User: A tyrosine on one strand of the target, a heme-binding HmuY-like protein from Bacteroidota, offers both its ring and its hydroxyl to a 92-residue minibinder.

Target: MKKQIKWIGTLAIAAVLFSACEKDDAPVAIDKTNDGTFKVFTEGNVTTVQNLIADTIIGLNPMGIPYGTGKFTFFSLENKRLVASTDSATNNWDIAFRGTTILTNSGTSGPGNGGAFVQVGTFDALTTISNDSTFRVDAAPNYAIPTGSGRGWYNYDGPNNLVTPLPGRIMVIRTANGKYAKLEISSYYKKAITPSISASDDEKLRNQRYYNFRFTYQPDGSKNF

Starting binder: MELKDKDGNELYEIWGYFYNKKGERVDFEANVYLKDGKFKLYDESPLSFSNKELDTEENREILKKAIEKILDELKKEYEKYGNLIIRIKIKE

Modelled complex:
């Protein structure tokens, strides 16, 4: 009877990783922005996006400071899918996410004809974009969708380290190709579960930076939804 | 993607808090830029405070001075690790 040297597990792991890197048939989203919880589905004219990763926290440095990769996750509202970060200098994406920051494909962020503004109301009630509305473009660090607590889509409860959508904030988006969408964020947390105030900072950090939202994209180019 | 302002300066996002002279906790979100080898607070929007009542000139000055002193020390960590959460303690 021969005793097998126990390096088979290491070789099998390497073979699995090599096989997982064969992406000839893979979708366009090639970076590490999907941990298997991501979903996109459409019902009628409303598309729901669940668990879009926006640079999740991957560790603490020796000073105890949380960090991510610093990379944006790019999304096409037109095509309802992730876009590889290598396409950031193209018109193939409409919005991008990193932490609380949302970019449009416009201005300092990309070559597209995009933009946005934030309208107060309800998602269903926004049926027409007024011709008097002004779309802002990205002019870093002042983006079309403002960052900062209360200024754009979110409230940041600093002492409790929680981020929540502001009620009634609808992002009205002009896409890279000059068409329109309306978008509402429902949660910044994995599985759309906001941690309790009493949860540890570690639990809050591990579950944050997952965007959950719905949108309607108008493919005919009109300002009607 | 690398974010730059209109002058081509690299932009970095920070979050943190400090205690002011009254002992109040002031939580903030800010952008900093690198110029002449030093991090500086971007003093135009989008600097923001989670408690709007604490967005005062005094608290803004405390933050600006604290950032100048500590961000050079954190530069290596930010370049290596990306976004930071910074704790700034004023009573020292």
């Amino acid at each position: 009877m021969k005793k097998q040297i126990k390096w088979i597990g290491t070789l099998a792991i390497a073979a699995v990783l090599f096989s997982a890197c064969e992406k000839d048939d893979a979708p366009v989203a090639i970076d590490k922005t999907n941990d298997g919880t991501f979903k996109v589905f459409t019902e009628g004219n409303v598309t729901t996006v669940q668990n879009l990763i926006a640079d999740t926290i991957i560790g603490l440095n020796p000073m105890g400071i949380p960090y991510g990769t610093g990379k944006f996750t790019f999304f096409s509202l037109e095509n309802k899918r992730l876009v590889a970060s290598t396409d950031s200098a193209t018109n193939n994406w409409d919005i991008a996410f990193r932490g609380t920051t949302i970019l449009t494909n416009s201005g300092t962020s990309g070559p597209g004809n995009g933009g946005a503004f934030v309208q107060v109301g309800t998602f269903d009630a926004l049926t027409t974009i007024s011709n008097d509305s002004t779309f802002r473009v990205d002019a870093a660090p002042n983006y079309a969708i403002p960052t900062g607590s209360g200024r754009g889509w979110y409230n940041y409860d600093g002492p409790n380290n929680l981020v929540t959508p502001l009620p009634g904030r609808i992002m009205v988006i002009r896409t890279a190709n000059g068409k329109y969408a309306k978008l509402e964020i429902s949660s910044y947390y994995k599985k759309a579960i906001t941690p309790s105030i009493s949860a540890s900072d570690d639990e809050k950090l591990r579950n944050q930076r997952y965007y959950n939202f719905r949108f309607t994209y108008q493919p005919d180019g009109s300002k009607n939804f | 993607m690398e974010l730059k302002d209109k002058d081509g300066n690299e932009l970095y996002e920070i979050w943190g808090y400090f205690y002011n002279k009254k002992g109040e906790r002031v939580d903030f979100e800010a952008n900093v830029y690198l110029k002449d080898g030093k991090f500086k607070l971007y003093d135009e929007s989008p600097l923001s405070f989670s408690n709007k009542e604490l967005d005062t000139e005094e608290n803004r000055e405390i933050l600006k001075k604290a950032i100048e002193k500590i961000l050079d020390e954190l530069k290596k960590e930010y370049e290596k690790y990306g976004n930071l959460i910074i704790r700034i303690k004023i009573k020292e």

How do they meet?

Expert: That tyrosine, target Y154, hydrogen bonds with binder E29. Nearby, binder L11, N31, Y42 and P46 gather around target P141. All structures and outcomes here are computed, and none is measured. Each mutant is built on the running best and compared with it.

User: What does L11F+E29A do?

Expert: Predicted affinity falls sharply, and the model cannot place the binder reliably. Binder L11 lies against target A140 and P141, while E29 hydrogen bonds to target Y154 and the S149 backbone. Alanine cannot make those bonds, though the bulkier phenylalanine may also matter.

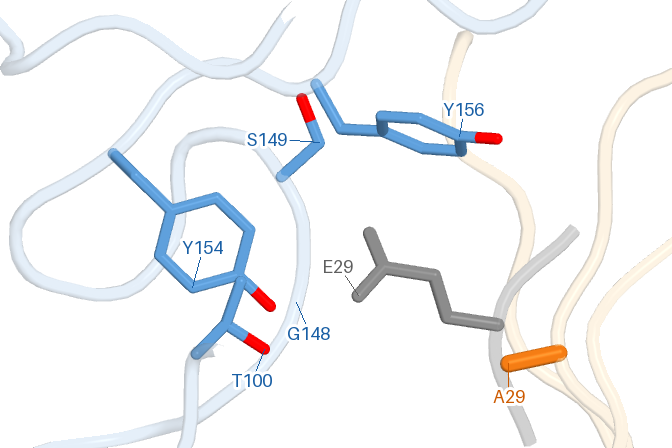
E29A on the earlier pose, near target S149, Y154 and Y156, with the old side chain gray, the new one orange and the target's residues blue. These views use one predicted model apiece and draw its polar contacts as dashes; the text goes by what most predictions agree on, which may be fewer bonds.

User: And E29D+Y42F+S45F+I85L?

Expert: This mutant ranks far worse, again without a dependable pose. Aspartate keeps binder E29's charge but shortens its reach, and phenylalanine cannot form binder S45's hydrogen bond to target N142. Either could hurt, but Y42F beside target P141 and I85L near target P66 come along too.

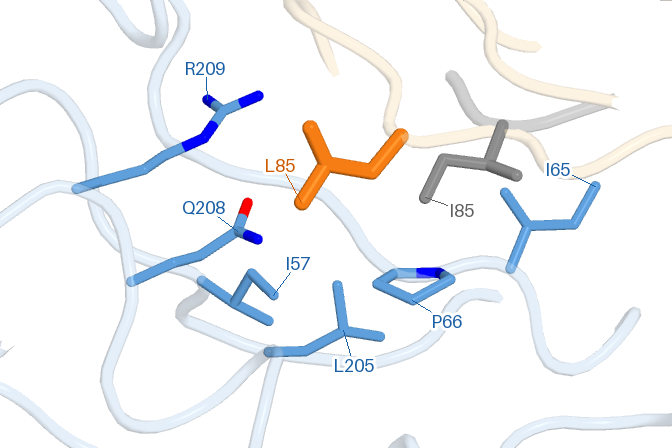
I85L, with target I57, P66 and R209.

User: How about A66L+G82P+I85Y?

Expert: It is predicted to strengthen binding and becomes the running best. Binder I85 only grazes target P66. In a shifted pose, Y85 nestles among target I57, P66, Y67, G68 and R209, hydrogen bonding to D55, R209 and the P66 backbone. A ring with a polar tip seems suited to this partly greasy, partly charged pocket. Binder L66 and P82 make no lasting contact, but could contribute through the fold.

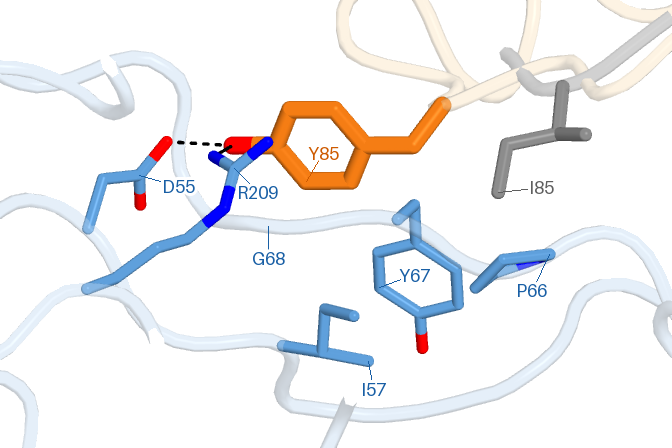
I85Y, with the old binder laid onto the new pose, among target D55, I57, P66, Y67 and R209.

User: What comes of Y42D+L66A+I90V?

Expert: The binder is much less likely to bind, by the model. Binder Y42 rests against target P141, and aspartate gives up that contact. Binder N31 also leaves P141, and S45 loses its bond to target N142, suggesting that this patch loosens without the ring. The other two mutations shrink side chains that have no steady hold on the target.

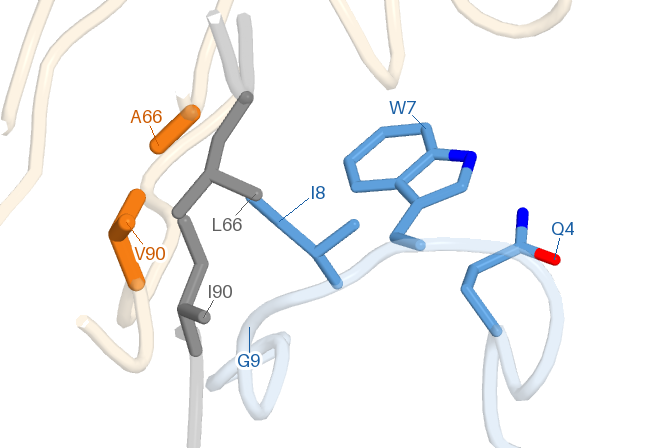
I90V and L66A, with target Q4, W7, I8 and G9.

User: What about L66I+E77R?

Expert: These are expected to reduce affinity. On the binder's helix, E77 hydrogen bonds to target N61 and touches M63, while arginine does neither. Binder Y85 also loses its backbone bond to target P66. Binder position 66 stays off the interface, although β-branched isoleucine generally suits a helix less than leucine does.

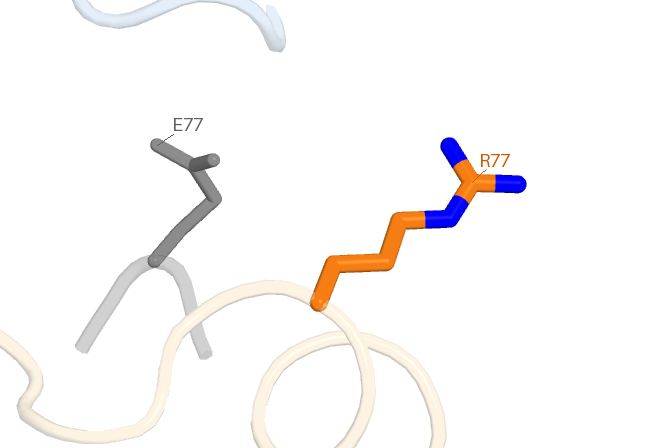
E77R, with the old binder laid onto the new pose and no target residue close enough to draw.

User: How does I88L+I90L fare?

Expert: Predicted affinity rises, so both carry forward. The direct contacts explain little: binder L88 just brushes target G9, and L90 has no steady partner. Elsewhere, binder E73 meets target W7 and Y85 reaches target T56, while binder E13 loses its salt bridge to target R98. The leucines may subtly reseat the binder's last strand.

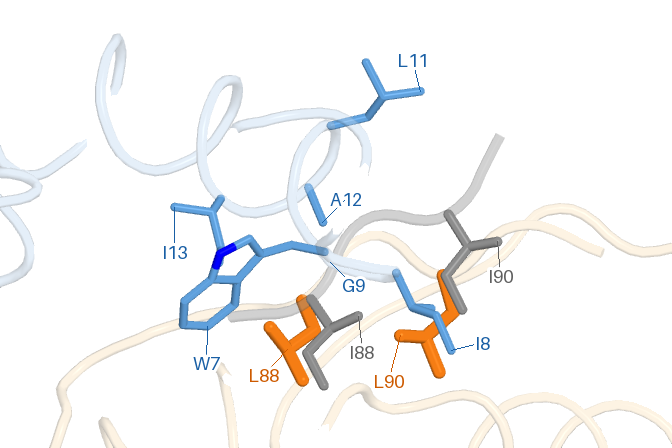
I88L and I90L, near target W7, I8, G9 and L11.

User: And E29D+L71I+L74I+P82Q?

Expert: It ranks far worse, and no trustworthy pose emerges. Binder L74 touches target W7 and binder P82 touches target T69, while L71 is off the interface. E29D again accompanies a collapse, which hints that aspartate is too short to link target Y154 and S149, without proving it.

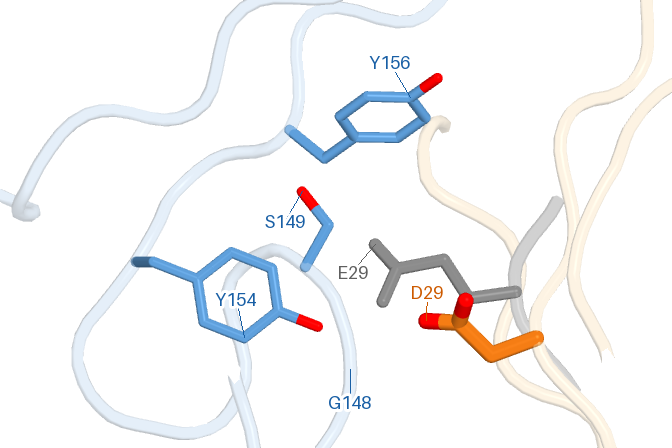
E29D, with target G148, S149, Y154 and Y156.

User: What happens with K52M+R87H?

Expert: The pair is predicted to weaken binding. Binder R87 forms a salt bridge with target D201, bonds to the G158 backbone and lies against N161. Histidine, shorter and mostly neutral, merely skims target K6 and Y156. That looks the likelier cause, since binder K52 has only a faint contact with target S149 and G150 to lose.

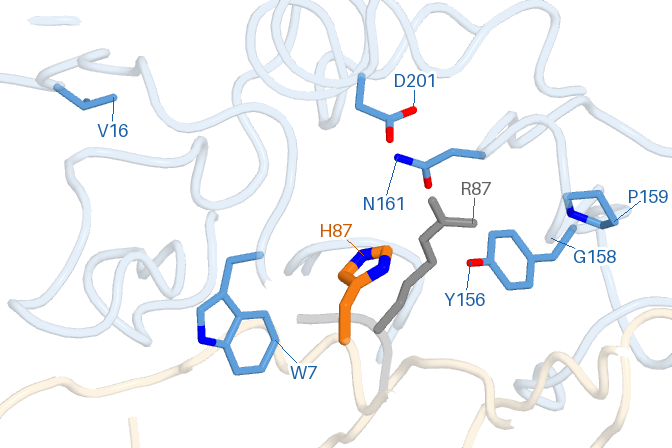
R87H, with target Y156, G158, N161 and D201.

User: What about F49Y+P82A?

Expert: Predicted affinity drops steeply. Binder Y49 makes fuller contact than phenylalanine, against target S149 and Y156, but the pose shifts. Binder A82 loses proline's contact with target T69, and neighboring binder N83 loses its backbone bond to target G68. Proline may brace this loop, or the added hydroxyl may displace the binder.

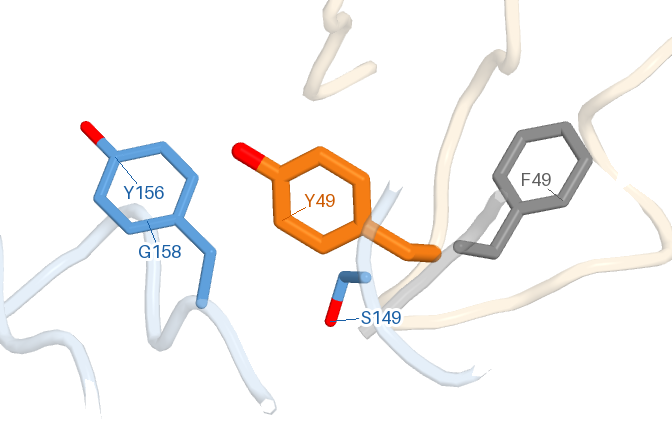
F49Y, beside target S149, Y156 and G158.

User: And K6T+S50Y+K69N+E73V?

Expert: The model finds this mutant far less likely to bind. Binder S50 hydrogen bonds to the backbone of target Y156, whereas tyrosine leans on target D157 and P159. Binder V73 loses glutamate's contact with target W7, T6 picks up target A139, and N69 has no partner. The pose moves, drawing binder Y85 away from target T56 and I57, perhaps because position 50 has little room for a ring.

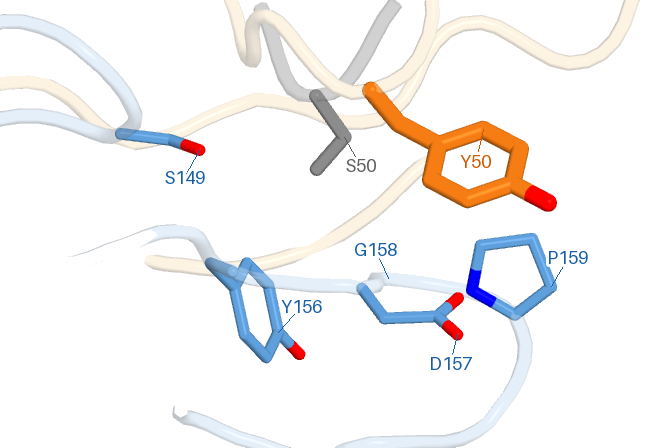
S50Y, with target Y156, D157 and P159.

User: How does P46I+N83E+K91E do?

Expert: It ranks worse. Binder I46 loses proline's contact with target P141, and binder E91 only grazes target T10 and A12. Binder E83 keeps the backbone bond to target G68 but loses asparagine's hydrogen bond to target D55. Putting a carboxylate near that aspartate is plausibly unfavorable.

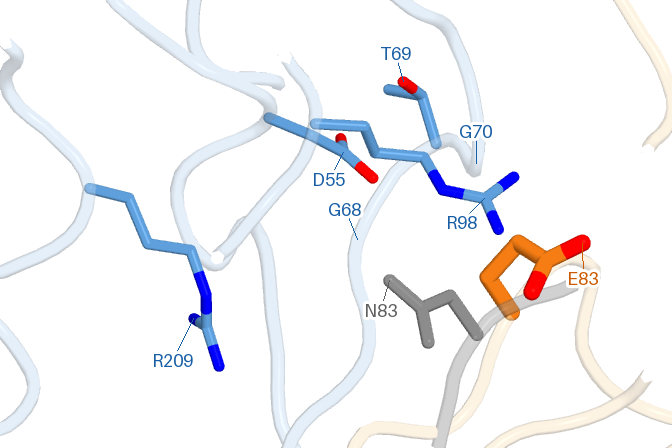
N83E, with target D55, G68, T69 and G70.

User: And N31V+P46I+E61K+K91E?

Expert: This combination is expected to enhance affinity and becomes the running best. Binder V31 settles against target P141, which asparagine hardly reaches, and I46 now touches it too. Nonpolar side chains suit that proline ring. Binder E91 forms a salt bridge with target K6 and a backbone bond with Q4, while binder K61 has no steady contact. P46I and K91E also appear in the previous mutant, so their effect seems to depend on what accompanies them.

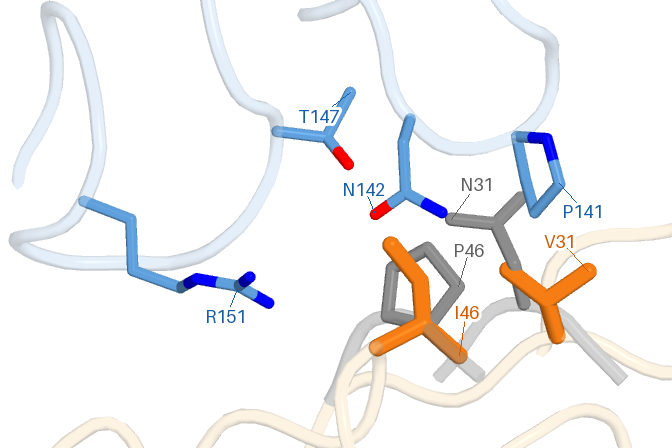
P46I and N31V, around target P141, N142 and R151.

User: What of E29H+S45L+S50P+Y85E?

Expert: Predicted affinity falls a long way. Binder H29 loses the hydrogen bonds to target Y154 and S149, L45 loses the backbone bond to target R151, and P50 loses the bond to target Y156. Binder E85 gains a salt bridge with target R209 but no longer fills the pocket by I57 and Y67. With so much lost together, no single cause stands out.

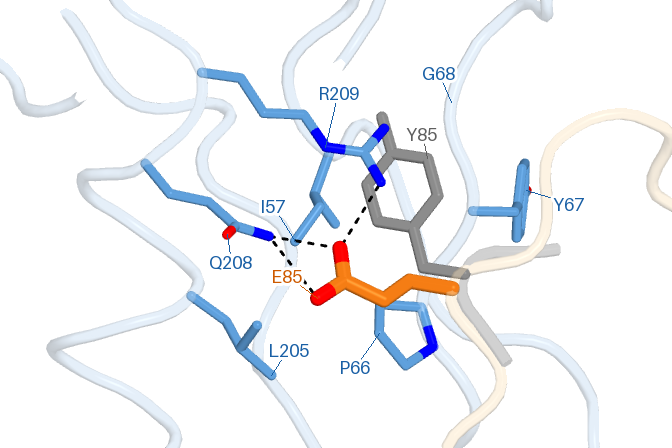
Y85E, with target I57, P66, Y67, Q208 and R209.

User: What does D27F+L90V do?

Expert: It is predicted to weaken binding greatly. Binder F27 adds target P159 to aspartate's contact with G158, but binder R25 loses its hold on both, and binder W15 leaves target Y154. The ring may crowd out the arginine. Binder position 90 brushes target Q4 either way, though valine could alter the strand's packing.

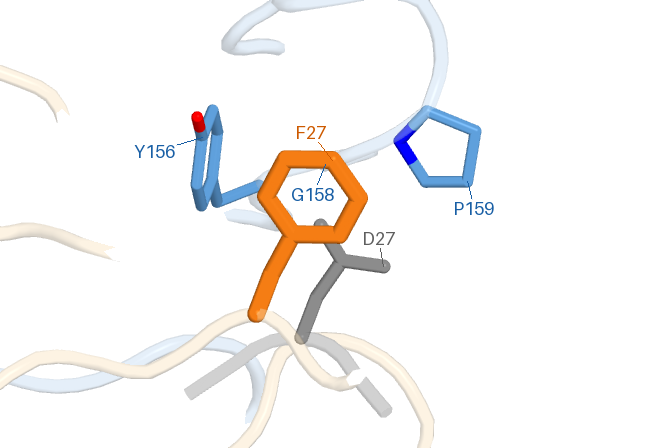
D27F, beside target Y156, G158 and P159.

User: And S50E+E73D+R87M?

Expert: By the model, binding becomes less likely. Binder E50 gives up serine's bond to target Y156 and brings its charge close to target D157. Binder M87 touches target I8 and Y156 but lacks arginine's hydrogen bonds to them. These losses apparently outweigh a new salt bridge from binder D73 to target K3.

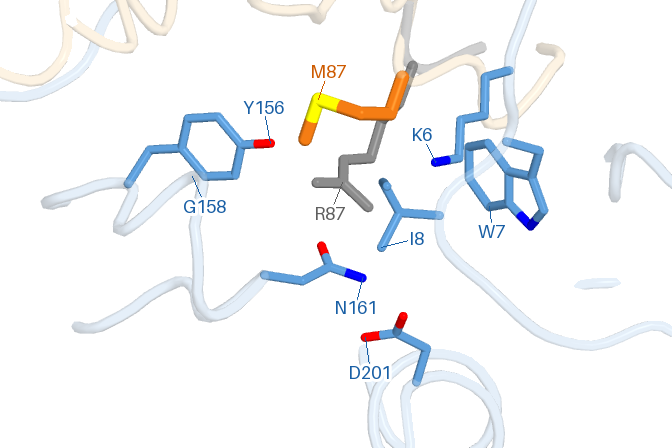
R87M, with target I8, Y156, N161 and D201.

User: How about N83L+I86L+L90D+E92I?

Expert: The mutant ranks far worse. The pose shifts, and none of the new residues holds steady contact. Binder N83's bonds to the backbone of target G68 and T69 disappear, as do binder I86's contact with target W7 and the light touches of positions 90 and 92 on target Q4. Aspartate is a poor strand former, so L90D may also unsettle the fold.

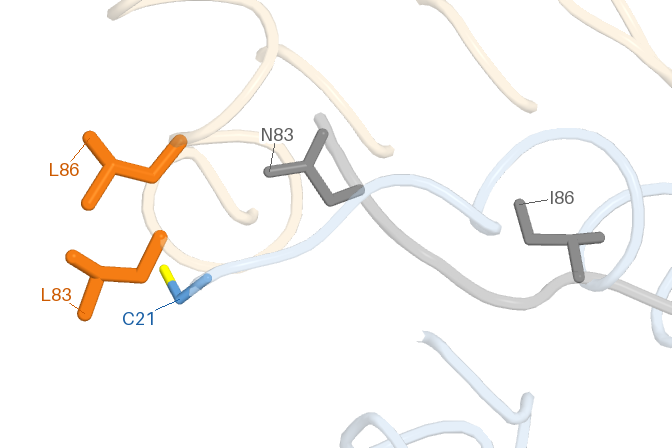
N83L and I86L, with the old binder laid onto the new pose and target C21 drawn.

User: Which design is best overall?

Expert: The one carrying N31V+P46I+E61K+A66L+G82P+I85Y+I88L+I90L+K91E. It ranks far better than the start, and its predicted interface is confident.

Final binder: MELKDKDGNELYEIWGYFYNKKGERVDFEAVVYLKDGKFKLYDESILSFSNKELDTEENRKILKKLIEKILDELKKEYEKYPNLYIRLKLEE

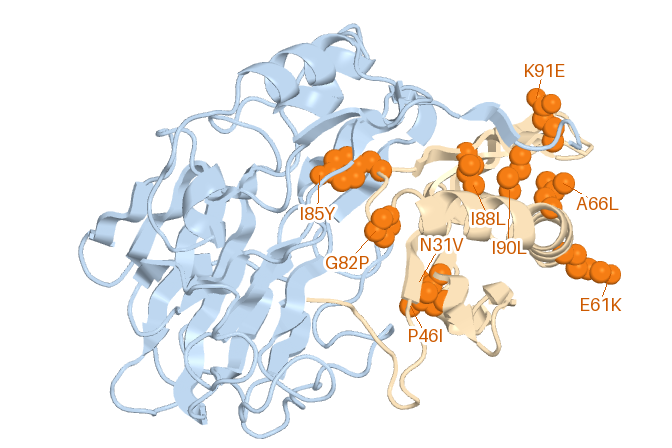
The whole final complex, with the target pale blue, the binder pale orange and side chains that differ from the start as orange spheres.

User: What does this target want from a binder?

Expert: The predictions favor glutamate at binder position 29, long enough to bond with target Y154 and S149, and tyrosine at 85, filling the pocket between target I57, P66 and R209. Around target P141, they favor nonpolar or aromatic side chains at binder positions 11, 31, 42 and 46.

They also favor a small serine at binder position 50 and arginine at 87, both bonding to target Y156, with proline at 82 and asparagine at 83 beside the target's G68 loop. The binder's last strand pairs with the target's N-terminal stretch, with I86 and L88 against target W7 and E91 opposite target K6.

The predictions disfavor replacing binder E29, putting acids at binder positions 42, 50, 83 or 85, and adding rings at 27 or 50, where extra contact accompanies losses elsewhere. Every mutant combines mutations, so each of these preferences is an inference.